The surface this binder covers, on a heavy metal-binding domain-containing protein from Carnobacteriaceae, includes a strand near the start of the chain and a helix that mixes greasy and acidic side chains. Every structure and outcome here comes from a model's prediction, and none from an experiment.

Target: MMLLTTTEHVVGYTIQKYCDVVFGEMMGFVEGLVDVAMDETELSDIREAAYLEMCMKASDLDANGIIGIRVHYQLLACGKVFVSCCGTAVKIEKA

Starting minibinder: VREIPPETIRKARETLVALQRAKEEMAGDPVDRPVIRVLNRYRGSLDELLRDLARALANARDPRERAAAERVIRMVARLRERQRQ

Predicted complex (target, then binder):
Amino acid sequence: MMLLTTTEHVVGYTIQKYCDVVFGEMMGFVEGLVDVAMDETELSDIREAAYLEMCMKASDLDANGIIGIRVHYQLLACGKVFVSCCGTAVKIEKA
Amino acid sequence: VREIPPETIRKARETLVALQRAKEEMAGDPVDRPVIRVLNRYRGSLDELLRDLARALANARDPRERAAAERVIRMVARLRERQRQ
């Protein structure tokens, strides 16, 4: 189980090791993307894919958590959305 | 706190590895370029990828391009079926 949080700690867990910084990036296409409200479902799917890429990199480091997660969105031409996320891969254990 | 199951991470890795292998096997042949372009636009959903590949198949004018698209469609469909089980 990989635990993800934007905070520096997970309640009930202690950090045993700081592994490395990990990134996840995904480019998506949103039909009809303009300055008008974006389809929340499509954006969420793109963000989830970026999270999963980040999780794969953390898993390769033998981490079971990612803390301090930050997410950035960038609107590009022709309905493109770029999602980038990063965090610190950690090894955590129940306290 | 968000929890991601190991199985979800494993399936995502399997998908990315399979897509990269397919692109490498098609590298260097211009006939395969439209299919490679579709694979490069994968955005986390095998269902959407299959729809994009079907569109590429429908638009293909060259029988070799159609054959390439059909091969990739079969591979992606098989992958999706394995991950649903």

At the outset, binder R2 and I4 pair backbone to backbone with target L4 and M2, while the binder's first helix lies against target L52, C55 and M56. Each design is compared with the parent, the best so far.

What does R2V+E3F+R13I do? It is predicted to diminish binding sharply. In the parent, binder R2 and R13 form salt bridges with target E48 and D60, and E3 touches target M1 and L3. Hydrophobic replacements cannot keep those bridges, a plausible cost, though the model cannot place this binder reliably.

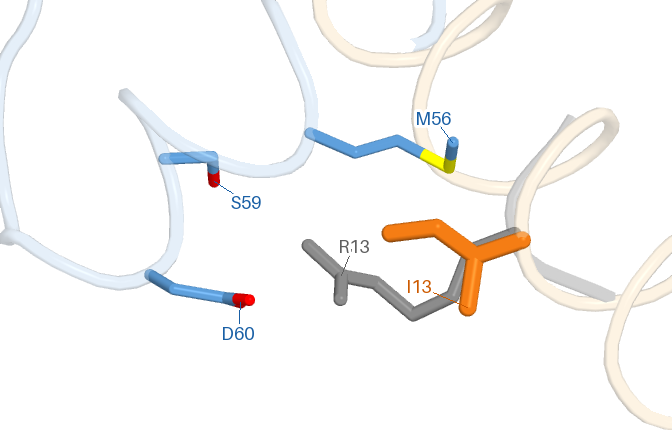
R13I, laid onto the parent's pose near target M56, S59 and D60, with the old side chain gray, the new one orange and target residues blue. In every panel, a dashed line is a polar contact in that particular model; the discussion ignores those that don't recur across predictions.

How about R2Y+E3A+T8N? Predicted affinity falls, and the pose becomes uncertain. Tyrosine lacks the charge that pairs with target E48, alanine offers target M1 and L3 less surface, and binder T8 had only grazed target L52.

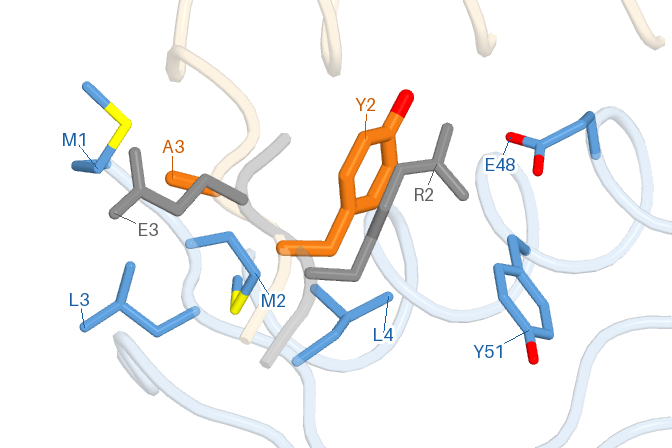
R2Y and E3A beside target M1, L3, L4 and E48.

And V1L+A12L+R41S? This design scores below the parent, with no dependable pose. Binder V1 and A12 had rested on target L3 and L52, while R41 had no lasting contact. Leucine might crowd either spot, but the three effects cannot be separated.

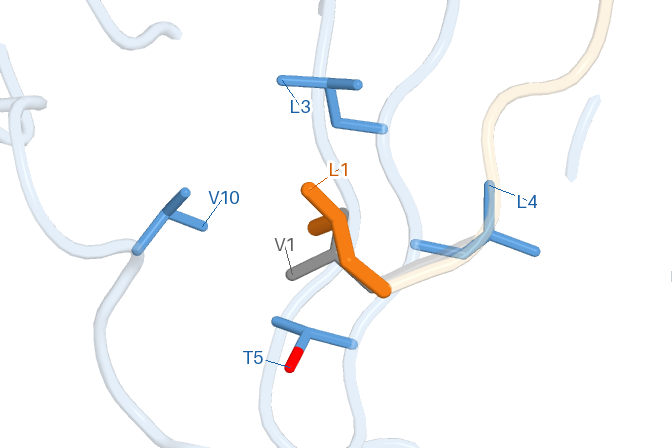
V1L near target L3, L4, T5 and V10.

Where does R2E+E3Q+R41F lead? It is predicted to impair binding. No trustworthy pose emerges, but glutamate at binder position 2 would face target E48 with a like charge, so repulsion may contribute.

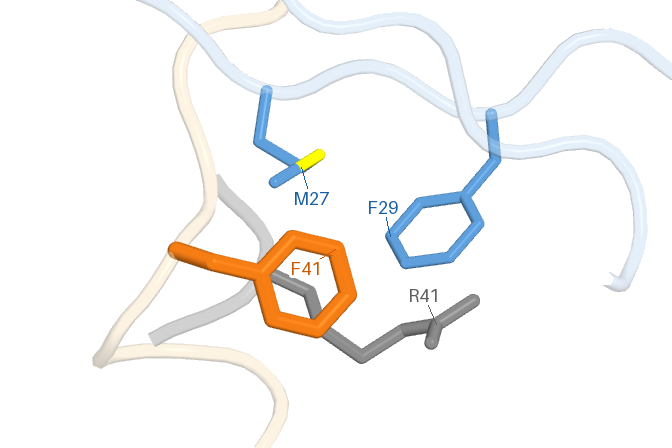
R41F, overlaid on the parent's pose near target M27 and F29.

What about N40R alone? It is predicted to boost binding, and this design becomes the parent. Neither side chain holds a steady contact in this binder's second helix, although nearby binder R43 now meets target I46. The benefit may be indirect.

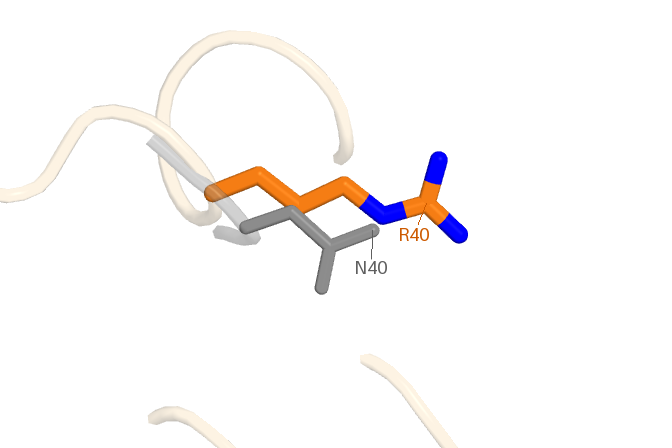
N40R, with no target residue close enough to draw.

How does R2L+A12P+R13Q fare? Predicted affinity falls steeply, and the binder's placement is unclear. The charges that paired with target E48 and D60 are gone, and proline may distort the binder helix where it meets target L52.

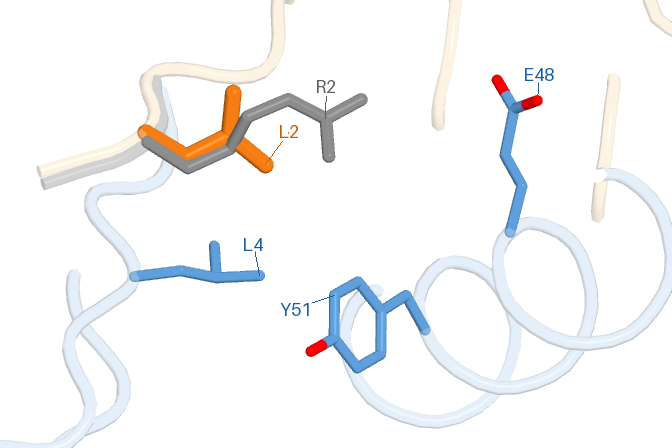
R2L beside target L4, E48 and Y51.

What happens with T8N+L16N+R41K? It scores far below the parent, in which binder T8, L16 and R41 touch target L52, M56 and F29 respectively. Polar asparagine probably suits the first two greasy partners poorly, though there is no reliable pose to check.

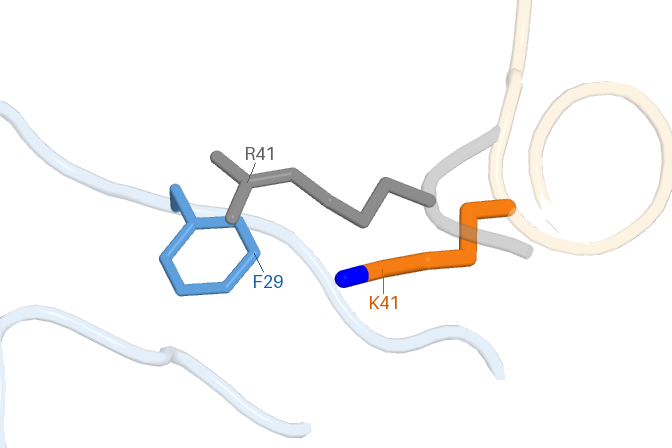
R41K, set onto the parent's pose near target F29.

And I9S+R41E+R43G? These mutations are predicted to be very harmful, and the model settles on no pose. Binder I9 had nestled among target M2, C55 and M56, a hydrophobic patch that small, polar serine would fill poorly. The arginines that touched target F29 and I46 are also gone.

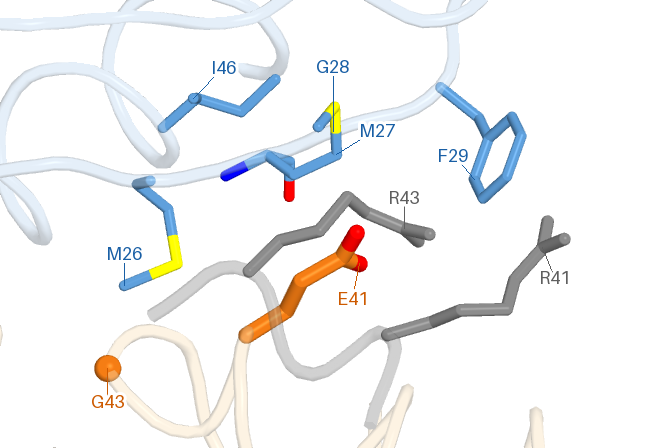
R43G and R41E, placed on the parent's pose near target M26, F29 and I46.

What does I4Y do by itself? It is predicted to impair binding. Tyrosine keeps the backbone bond to target M2 and the contacts with L4 and C55, while also reaching target Y51 and L52 and hydrogen bonding to E48. The contacts do not explain the loss: touching more need not mean fitting better.

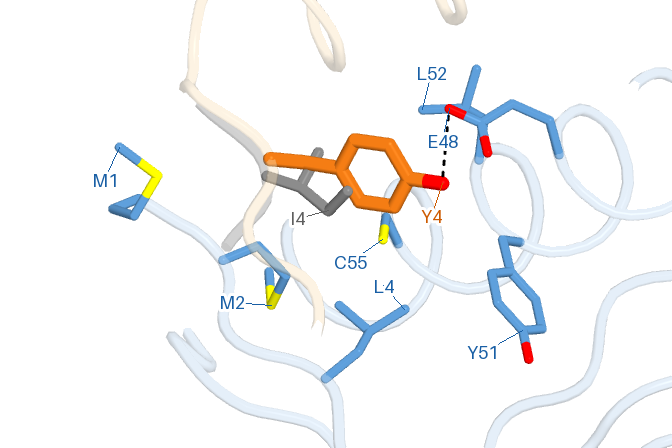
I4Y among target M2, L4, E48, Y51, L52 and C55.

How about A12R+Q20I+A27R? Predicted affinity rises, making this the new parent. The pose shifts, and binder R12 trades alanine's contact with target L52 for a salt bridge to E48. Binder I20 meets target M26 and D45, and R27 meets target F29, both from previously unengaged positions. The longer footprint may explain the gain, though this design credits no single mutation.

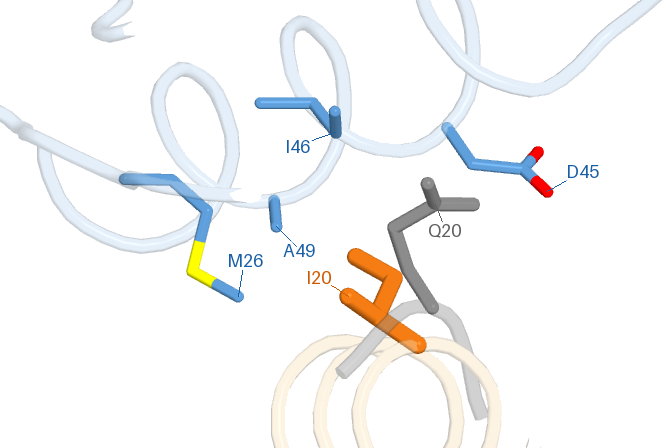
Q20I near target M26, D45, I46 and A49, with the old binder laid onto the new pose.

What follows from R27N? It is predicted to diminish binding greatly. Asparagine loses target F29, the pose moves, and binder R10 leaves target M56. Arginine's long side chain can lie against an aromatic ring, so its reach probably helps anchor this binder loop.

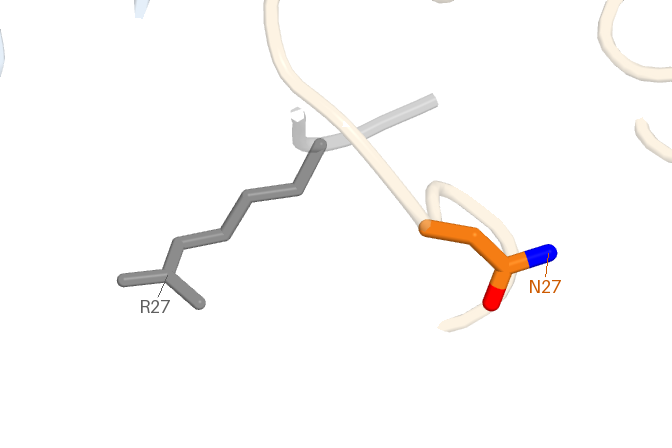
R27N, with the old binder laid onto the new pose and no target residue near enough to show.

And R10E? This design scores far below the parent. Binder R10 had leaned on target M56 and formed a salt bridge with D60, whereas glutamate only brushes target S59. The pose shifts and binder R12 loses target E48. An acid probably fits badly beside D60.

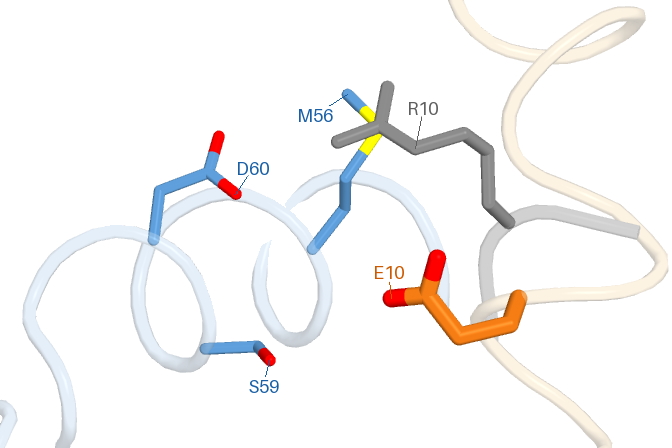
R10E near target M56, S59 and D60.

What if the mutations are R2Q+I4M+R10E? Predicted affinity again falls a long way, this time without a credible pose. R10E was costly alone and may account for much of that. Glutamine also gives up the charge facing target E48, while methionine's fit against target L4 is unknown.

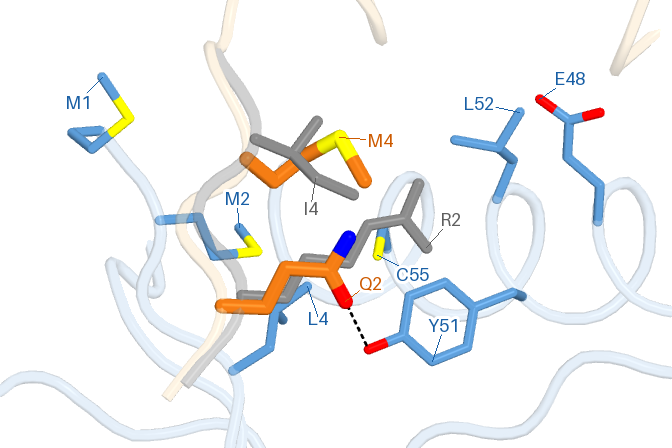
I4M and R2Q beside target M2, L4, E48 and Y51.

How does I9M+R13Q+I20K compare? It is predicted to impair binding severely, leaving the pose in doubt. Binder R13 had lain across target L52 and M56 and paired with E53, a salt bridge glutamine cannot make. The isoleucines facing target C55 and M26 change too, so the cause is unresolved.

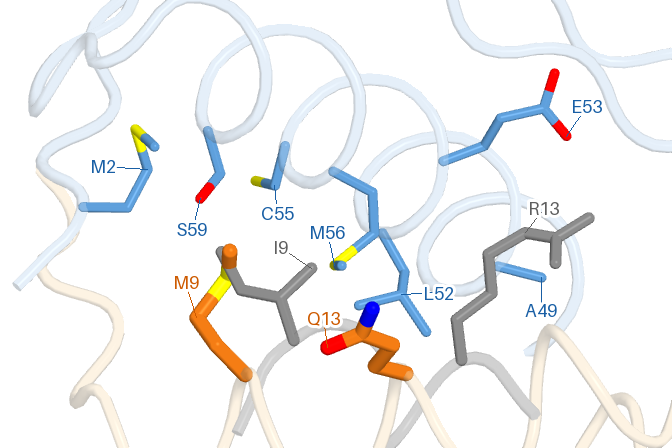
I9M and R13Q near target M2, L52, E53, C55 and M56.

What comes of P6D+R13Y+D32L? It is predicted to improve binding greatly and takes over as parent. Binder D6 keeps proline's contact with target M1 and adds hydrogen bonds to the backbone of M1 and M2. Binder Y13 spreads over target A49, L52 and M56, replacing the salt bridge to E53 with a hydrogen bond. Its ring and hydroxyl seem suited to this mixed surface, but no design tests it alone. Binder L32 makes no steady contact, while K23 gains a salt bridge with target E42.

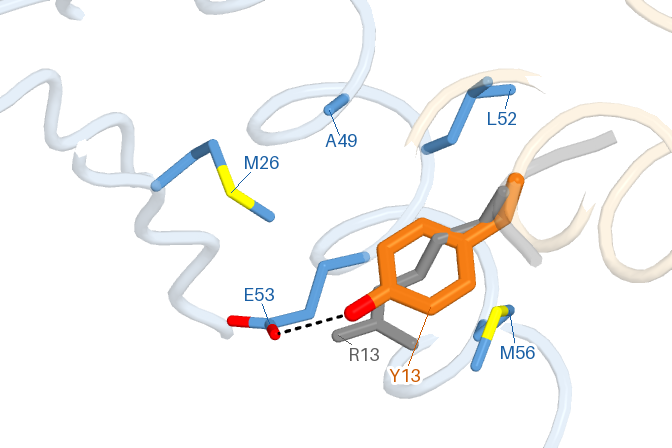
R13Y against target A49, L52, E53 and M56.

And P5M+L16V+R40M? The set is predicted to be harmful. Binder positions 5 and 16 keep their partners, but R40, which in this parent touches target V34 and pairs with D39, gives way to a methionine against target M38, T41 and E42. Binder K23 also loses its bridge to E42, and D6 its bond to target M2. These lost polar links may explain the decline.

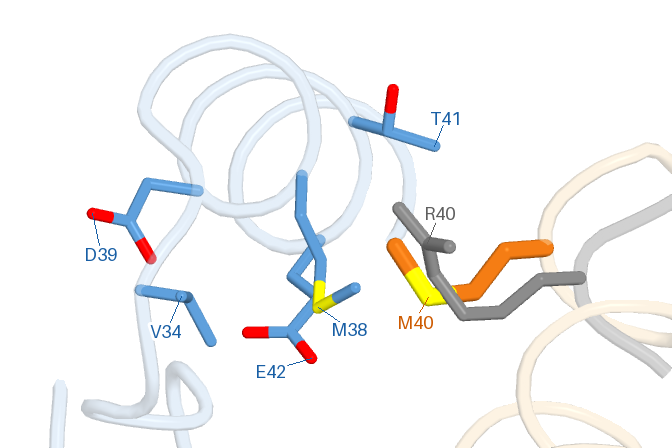
R40M near target V34, M38, D39, T41 and E42.

What does R10M+E24M+R40N bring? Predicted affinity falls sharply, and no pose can be trusted. The replaced residues had touched target M56, F29 and V34 respectively. Asparagine cannot keep the salt bridge to target D39, and returning to it undoes an earlier gain, though the other mutations may share the blame.

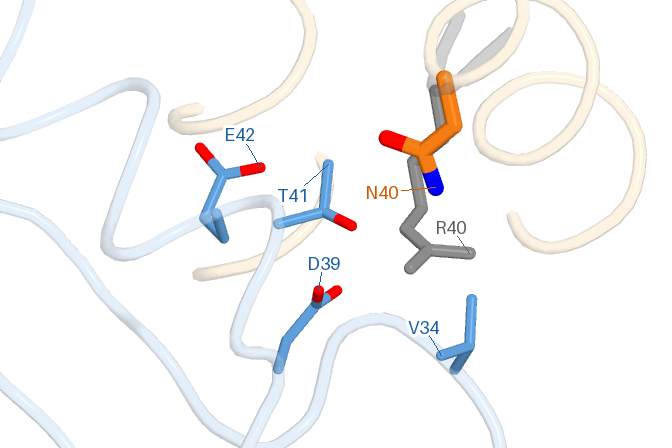
R40N, superimposed on the parent's pose near target V34, D39, T41 and E42.

The best design overall carries P6D+A12R+R13Y+Q20I+A27R+D32L+N40R. It scores far above the start, with a confidently predicted interface.

Final sequence: VREIPDETIRKRYETLVALIRAKEEMRGDPVLRPVIRVLRRYRGSLDELLRDLARALANARDPRERAAAERVIRMVARLRERQRQ

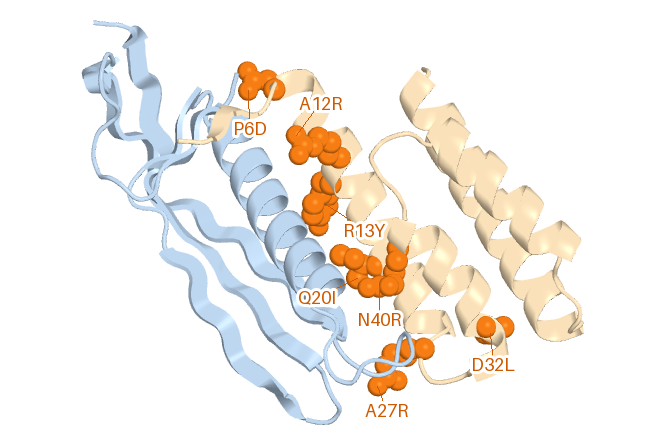
The whole final complex, with the target pale blue, the binder pale orange and side chains that differ from the start as orange spheres.

So what does this target want? The predictions favor a short binder strand paired with target M2 and L4, with arginine at binder position 2 facing E48, isoleucine at 4, and aspartate at 6 bonding to the target backbone. Along the binder helix, they favor hydrophobic residues at 9, 16 and 20, tyrosine at 13, and positive charges at 12 and 23 for target E48, E42 and D45.

The firmest evidence, from single mutations, favors arginine at binder positions 10, 27 and 40, which end up beside target M56, F29 and D39. It argues against glutamate at 10, asparagine at 27 or 40, and tyrosine at 4. Less directly, the predictions discourage replacing binder R2, putting proline in the first helix's contact face, or making its hydrophobic positions polar.